# Side-chain replacements in a minibinder for phosphopantetheine adenylyltransferase

The target was an alphaproteobacterial phosphopantetheine adenylyltransferase, an enzyme of coenzyme A biosynthesis. The site combined polar loops, several basic side chains and a partly hydrophobic helical face.

Target sequence: MLKGFYPGSFDPLTFGHLDIITRGLSLVNSLVIGVGVSATKKPIFTIEERLEMISLEISNCLPDQVDKVQVVAFEGLMVHAAEQYGANVILRGLRNTGDFNYETQMANINRQTSSPVETVFLAASPEISHISSTQVRQIAQLKGDVSMFCPTSICEKLKAKLN

Starting binder, 82 residues: SYEDLFEELIKNKEVRKIFNKDPDKLGELFAAFSDSDDDDDDEKLFELAEFILEFAKKGNEEGLKEALAAFAKFLGIDFDFQ

Computed backbone of the complex, before any changes:
Amino acid sequence: MLKGFYPGSFDPLTFGHLDIITRGLSLVNSLVIGVGVSATKKPIFTIEERLEMISLEISNCLPDQVDKVQVVAFEGLMVHAAEQYGANVILRGLRNTGDFNYETQMANINRQTSSPVETVFLAASPEISHISSTQVRQIAQLKGDVSMFCPTSICEKLKAKLN
Amino acid sequence: SYEDLFEELIKNKEVRKIFNKDPDKLGELFAAFSDSDDDDDDEKLFELAEFILEFAKKGNEEGLKEALAAFAKFLGIDFDFQ
């Protein structure tokens, strides 16, 4: 009945993303994870790599809910992608006041599209609110340990990609 | 690609019209976008850039102004739209 759309770059997927996915699945009957093709200036992973990495971690972390999750690439507006996949809501995570300020402006902008898709916000859990893909990439580029921020499979792919 | 999206933004006639009275501000905006190095910021800026292009394509001046204002504000650049 209720279908969610969770957009992002996922370059790479972090525990912060997994927290939102897990909690989002308690609110919706099914979830489409939308990976933006042009989501960063300097992507570390190809779109295909990001899709595969997310799918693997969903199977590992949420084996009983794999049937409820679809992982797709999208281009253009997130509201149009959400509509394309029949989603009723877009899920967004809020880590801090900066995210809140951005998302309130985005709500006004979304009204200009006349899309019927609603946006639902989940406040980040305190223990993972500091995690971002940017932080992960920066630490990994300095040969630092990112295991507190990402699953092991992603840490290994970062290490291999950034050697 | 980033370069394709960026080039499309700076060449867009409807975007250029908004900055007709202050073309230096348009340059300042895109220089700040190019200099941004936070991937979380990139996601938000790319989301806004897609809205800017869509509203320009559709001729939605109010949406275009709101998306540009959000884009500029996110980059810390003062720009007043009516």

Helix 4 of the binder supplied most of the contacts. Its acidic front end met the target's Lys41, Arg92, Arg95 and Arg137, while its later turns lay against the target's Leu77, Tyr102, Met106 and Ile109. Every structure and outcome here came from computational prediction, and none was measured at the bench.

Each design was compared with the parent sequence, meaning the best one found up to that point. Replacements always refer to the binder.

## Helix 4 and its flanking helices

The first design combined D38Q and K44Y, and predicted affinity was essentially unchanged. Binder residue 38 moved from the target's Thr134 to its Thr40. Tyr44 gave up the lysine's salt bridge to target Asp99, but escaped the like charge of Arg95, kept packing on Tyr102 and hydrogen-bonded to Glu103. These exchanges may have cancelled out, and neither replacement was kept.

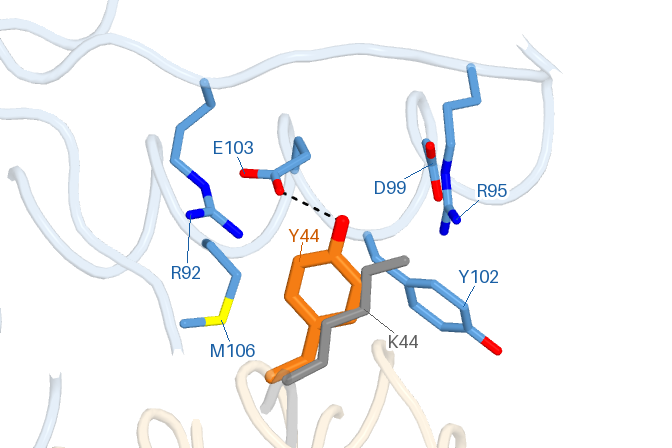
K44Y near target Arg95, Asp99, Tyr102 and Glu103, with the old side chain in gray, the new one in orange and target residues in blue. In every panel, a dashed line is a polar contact in that particular model; the text follows the consensus of the predictions, so the two can differ.

With F33V and E54D, the design scored level with the parent sequence, which stayed in place. Binder Val33 lost the ring's packing against target Lys41 but retained the backbone hydrogen bond, which needs no particular side chain. The shorter Asp54 still reached target Leu77.

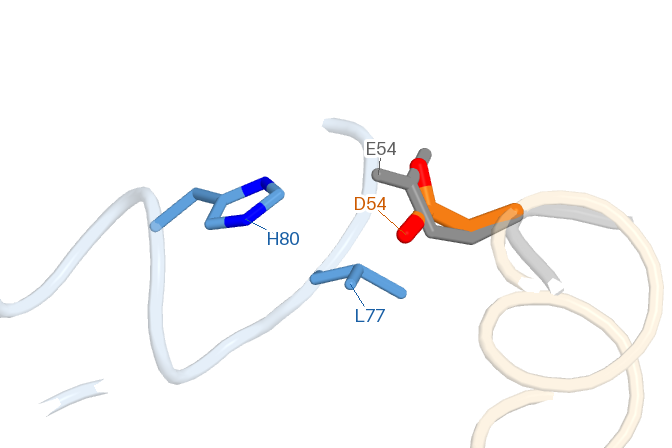
E54D beside target Leu77 and His80.

Next came E66M and F74V, and the modelled interface improved. Binder Glu66 had only grazed the target's Asn108, Ile109 and Gln112, whereas methionine settled against them. A flexible, uncharged chain plausibly suited the surface around an isoleucine better than a carboxylate did. Binder Val74 maintained the contact with target Tyr102. Both replacements entered the parent sequence, their separate contributions unknown.

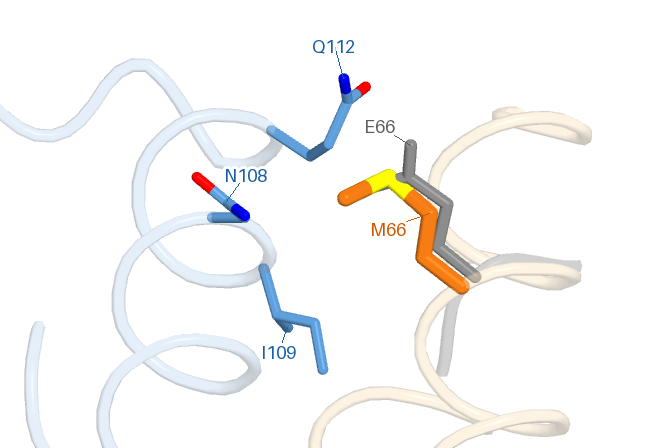
E66M with target Asn108, Ile109 and Gln112.

D39E, F46H and F55H together were predicted to weaken binding greatly and were discarded. Binder Glu39 kept the salt bridge to target Arg137, but lost the backbone hydrogen bond to Thr134 and brought its charge near Asp11. His46 gained a hydrogen bond to the backbone of target Ser38 while leaving Thr40 and Lys41, and His55 no longer packed on target Ile109. Charge repulsion and the loss of hydrophobic rings could both have contributed.

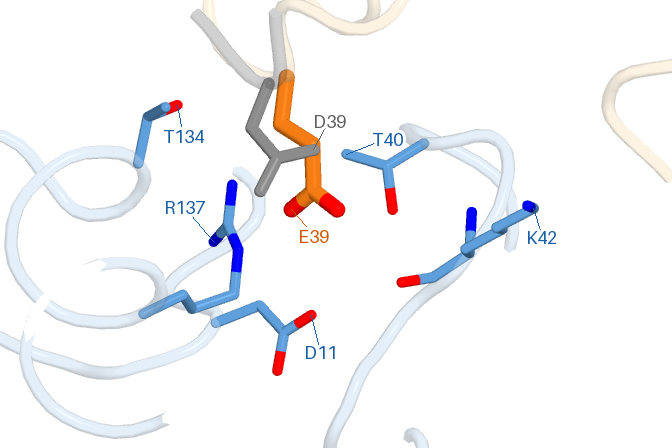
D39E among target Asp11, Thr40, Thr134 and Arg137.

## The middle of helix 4

The design carrying E43D and E47F scored below the parent sequence and was dropped. Binder Asp43 still hydrogen-bonded to the backbone of target Ser9 but no longer packed on Gly8. Phe47 exchanged the glutamate's salt bridge to target Arg92 and hydrogen bond to Tyr102 for packing on Pro7, Gly8, Phe74 and Met78. The added nonpolar contact apparently did not cover the combined losses.

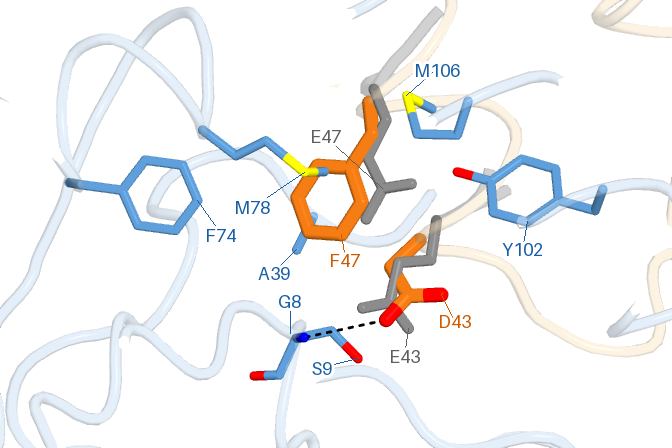
E47F and E43D near target Gly8, Ser9, Phe74 and Met78.

Pairing K44T with E47M made the modelled interface deteriorate sharply. The short Thr44 lost the salt bridge to target Asp99 and hardly reached Tyr102, and binder Leu48 also came away from that tyrosine. Met47 lay against target Met78 and Met106 without replacing the glutamate's polar bonds. The weakened hold around target Tyr102 was a likely cause, and the pair was not retained.

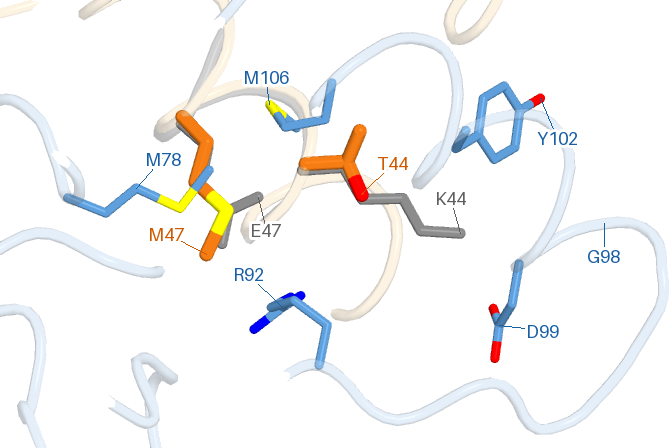
E47M and K44T with target Met78, Arg92, Asp99, Tyr102 and Met106.

E50D with A67G made no appreciable difference to predicted affinity, so the parent sequence stood. Binder Asp50 rested on target Gly76 as the glutamate had, and residue 67 remained at the fringe of target Ile109. Little had changed at the interface.

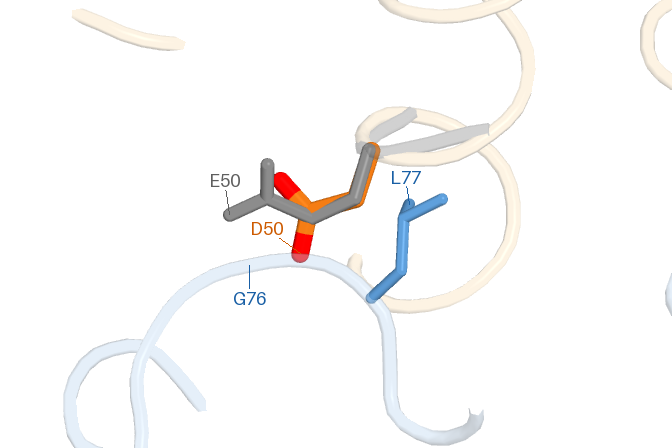
E50D next to target Gly76 and Leu77.

Predicted affinity was higher with K44R, F46Y and E47W, and all three were carried forward. Binder Arg44 preserved the salt bridge to target Asp99 and the packing on Tyr102, though it too sat near Arg95. Tyr46 stayed on target Ser38 and Ala39 but left Thr40 and Lys41. Trp47 surrendered the glutamate's polar bonds and covered target Pro7, Gly8, Phe74 and Met78, while binder Glu43 gained a backbone-to-backbone hydrogen bond with target Ala39.

Phenylalanine at 47 had reached the same residues in a design that scored below its parent. The larger indole may have filled the space better, or the difference may have come from the accompanying replacements, since this design kept Glu43.

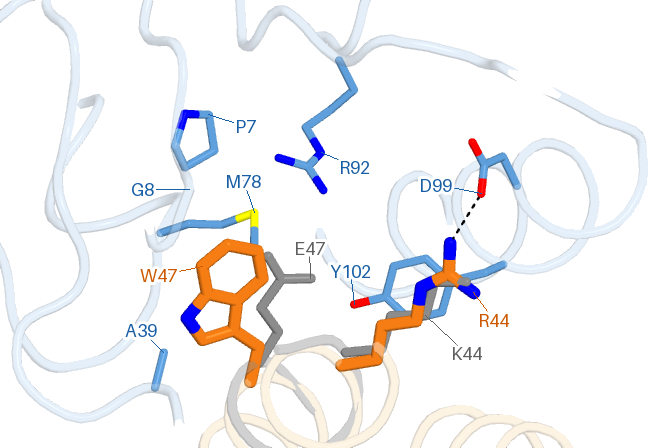
E47W and K44R with target Pro7, Gly8, Met78, Arg92, Asp99 and Tyr102.

## Both ends of helix 4

F51L and E62K were predicted to strengthen binding and joined the parent sequence. Binder Phe51 had spread across target Leu77, Met78, Met106, Ile109, Asn110 and Thr113, whereas leucine touched just Leu77, Met106 and Ile109. Lys62 packed on target Gln112 as the glutamate had. Contact area did not explain the gain. Leucine may have fitted more comfortably, or the charge reversal on this acidic binder may have helped.

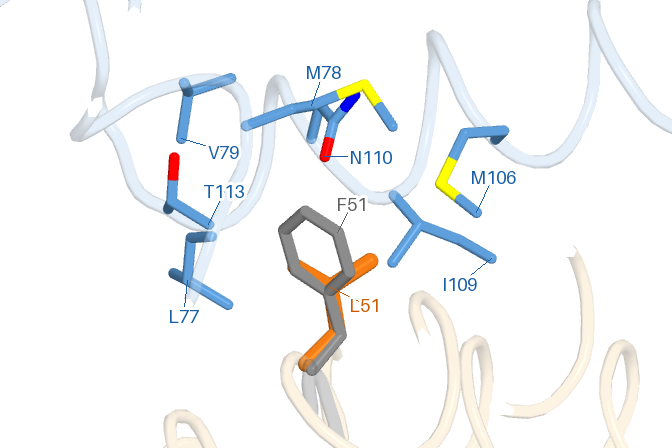
F51L facing target Leu77, Met106, Ile109 and their neighbours.

A design with R16K and D40E scored about the same as the parent sequence and was set aside. Binder residue 16 had no consistent contact with the target in either form. Glu40 kept the salt bridge to target Arg95 and the backbone hydrogen bond to Thr134, although the longer chain also approached the negative Asp99.

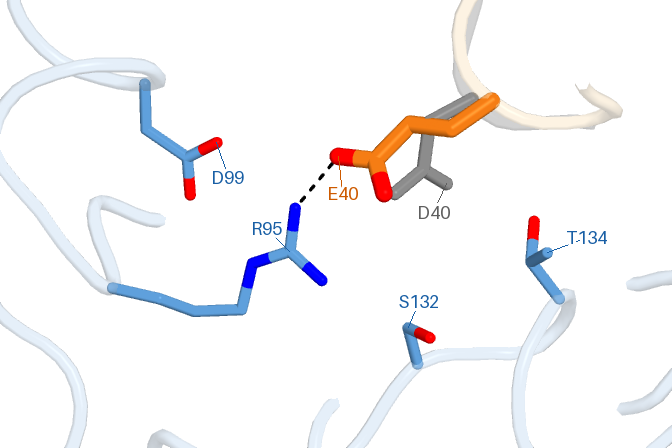
D40E with target Arg95, Asp99, Ser132 and Thr134.

After L51W and F55M, predicted affinity was much lower, and both were rejected. Binder Trp51 extended to target Val79, Asn110 and Thr113 and even hydrogen-bonded to Asn110. Met55, however, left target Ile109 and only brushed Gln112 and Thr113. Binder Trp47 also lost contact with target Arg92, as did binder Val74 with target Tyr102. A bulky indole might have shifted the binder, but the poor packing at 55 was an equally plausible cause.

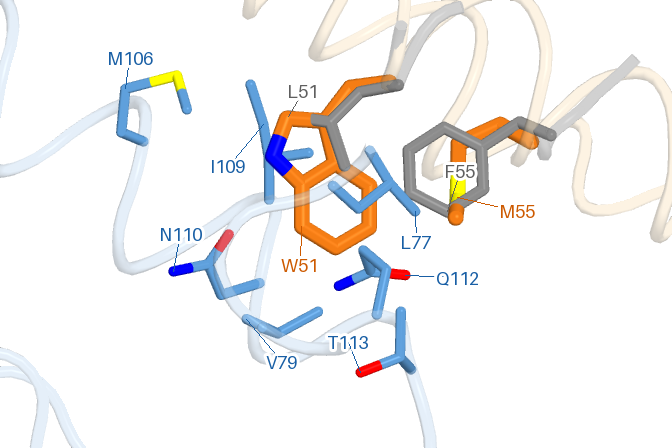
L51W and F55M against target Leu77, Ile109, Asn110, Gln112 and Thr113.

The modelled interface deteriorated with D35E, L51M and E54L, which were not adopted. Binder residue 35 made no lasting target contact before or after. Met51 added target Asn110 and Thr113 to the leucine's partners, and Leu54 reached Thr113 as well as Leu77. The extra packing offered no obvious explanation for the decline, though an acid at 54 might suit that position better than a hydrophobe.

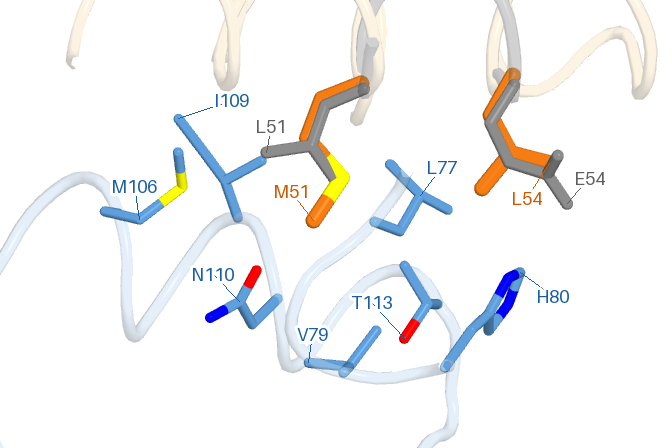
L51M and E54L near target Leu77, Met106, Ile109, Asn110 and Thr113.

D38N, R44L and A67D gave a design that scored far below the parent sequence and went no further. Binder Asn38 lost an already faint contact with target Thr134. Leu44 still packed on target Tyr102 but could not pair with Asp99, and Asp67 put a charge against the hydrophobic target Ile109. Binder Leu48 left target Tyr102, as in the K44T design, and binder Glu43 lost its backbone bond to target Ala39. Either the leucine or the misplaced acid could have unsettled the interface.

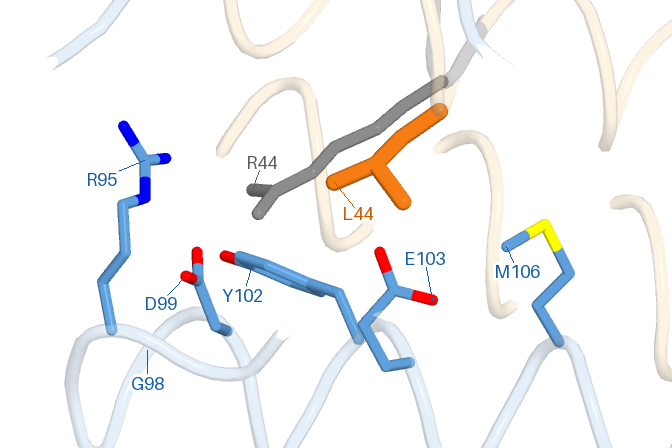
R44L with target Arg95, Asp99 and Tyr102.

Combining L51F with E54L was predicted to weaken binding, so the parent sequence was retained. Binder Phe51 reached target Val79, Asn110 and Thr113 beyond the leucine's contacts, and Leu54 again touched target Leu77 and Thr113. The result agreed with a preference for leucine at 51. However, this design shared E54L with the L51M design, so that replacement could have accounted for both declines.

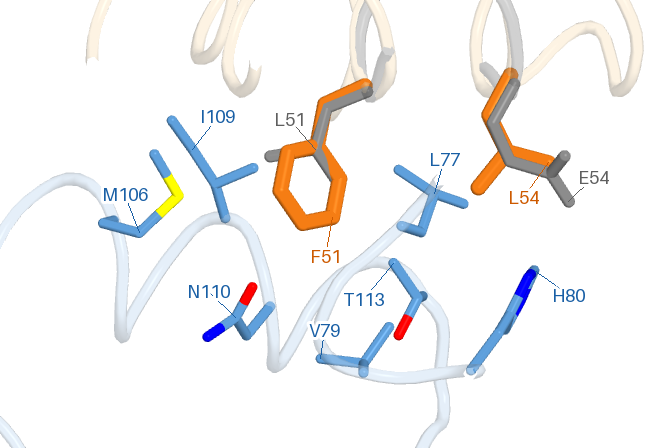
L51F and E54L beside target Leu77, Val79, Ile109, Asn110 and Thr113.

## The target's Ser38 loop and Ile109 helix

Predicted affinity held steady with D42Q and Y46W, and neither was taken up. Binder Gln42 reproduced the aspartate's packing on target Thr40 and Lys41 and its hydrogen bond to the Lys41 backbone, suggesting that the charge was dispensable. Trp46 stayed on target Ser38 and Ala39 and added a hydrogen bond to the Ser38 backbone, while binder Phe33 lost its bond to target Lys41.

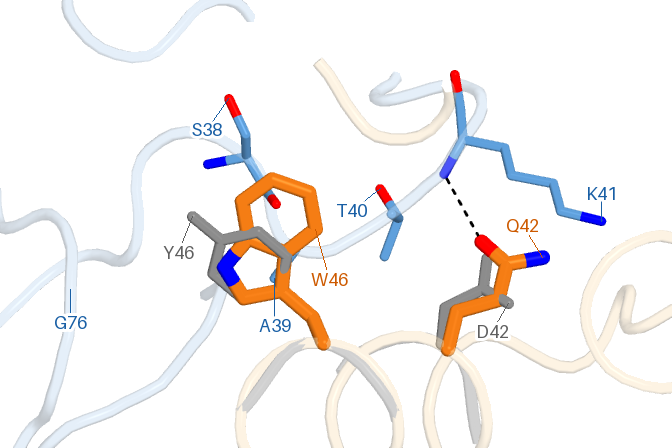
D42Q and Y46W along target Ser38, Ala39, Thr40 and Lys41.

R44K and F55L left the modelled interface about as good as before, and the parent sequence stayed. Binder Lys44 packed on target Tyr102, this time without pairing with Asp99 or approaching Arg95. Leu55 held target Gln112 and Thr113 but not Ile109, which binder Ala67 now touched. Losing the Asp99 salt bridge or the contact between residue 55 and Ile109 therefore seemed insufficient by itself to explain the earlier large drops.

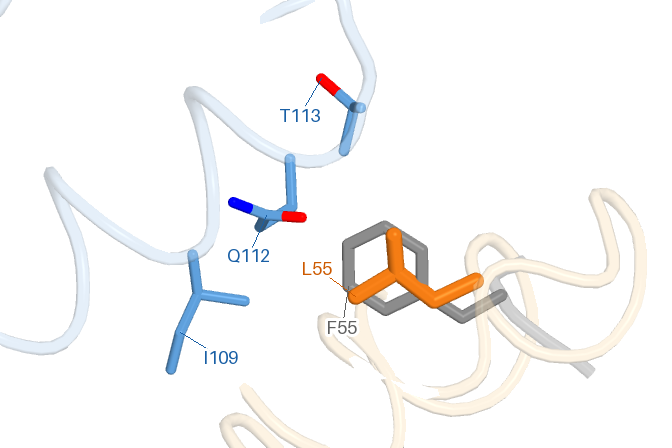
F55L with target Ile109, Gln112 and Thr113.

The S36D and Y46Q design scored on a par with the parent sequence and did not displace it. Binder Asp36 made the same backbone hydrogen bond to target Lys41 as the serine. Gln46 traded the ring's packing on target Ala39 for hydrogen bonds to the backbones of Ser38 and Ala39, so this loop appeared to accept a polar partner too.

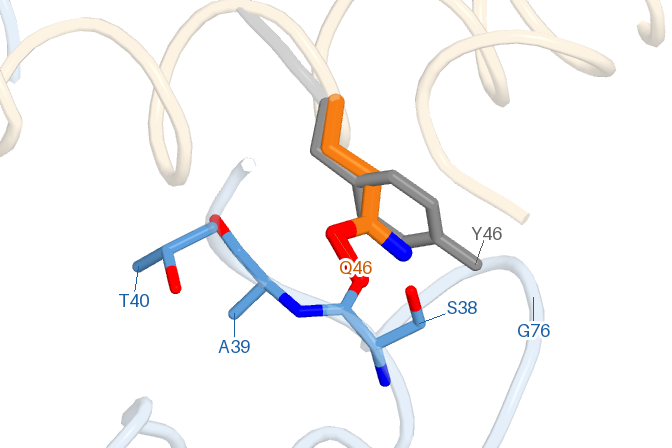
Y46Q near target Ser38, Ala39 and Thr40.

## The interface as a whole

The best design carried K44R, F46Y, E47W, F51L, E62K, E66M and F74V. It scored far above the starting binder, and its interface was predicted with confidence.

Final sequence: SYEDLFEELIKNKEVRKIFNKDPDKLGELFAAFSDSDDDDDDERLYWLAELILEFAKKGNEKGLKMALAAFAKVLGIDFDFQ

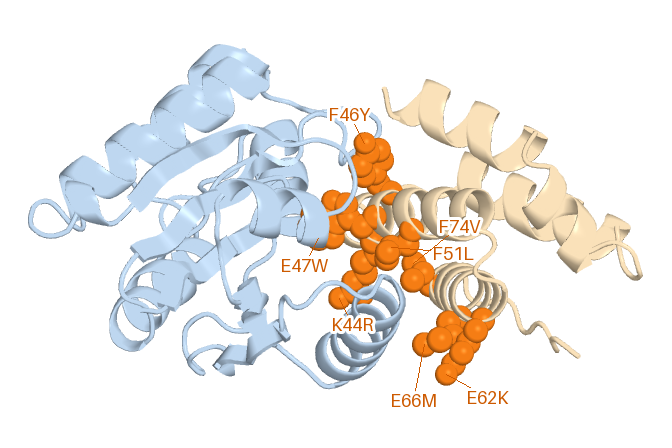
The final complex, with the target in pale blue, the binder in pale orange and side chains that differ from the start as orange spheres.

The predictions favored an interface carried by helix 4, acidic at the front and hydrophobic further along. Binder Asp39 and Asp40 paired with target Arg137 and Arg95, and Glu43 reached the Ser9 backbone. Position 44 accepted arginine, lysine or tyrosine against target Tyr102. The favored hydrophobic set was Trp47 over target Pro7, Gly8, Phe74 and Met78, Leu48 on Tyr102 and Met106, and a compact Leu51 among Leu77, Met106 and Ile109. Phenylalanine or leucine at 55 and methionine at 66 covered the region around target Gln112. Binder positions 33, 36, 42, 46 and 50 tolerated some variation.

The predictions argued against designs with threonine or leucine at 44, phenylalanine or methionine at 47, larger residues at 51, leucine at 54, or histidine or methionine at 55. Lengthening Asp39, shortening Glu43 and placing an acid against target Ile109 were also suspect. All these replacements came with others, so their individual effects remained inferences. Extra contacts alone were a poor guide, as the designs that enlarged Leu51 touched more of the target there and all had lower predicted affinity.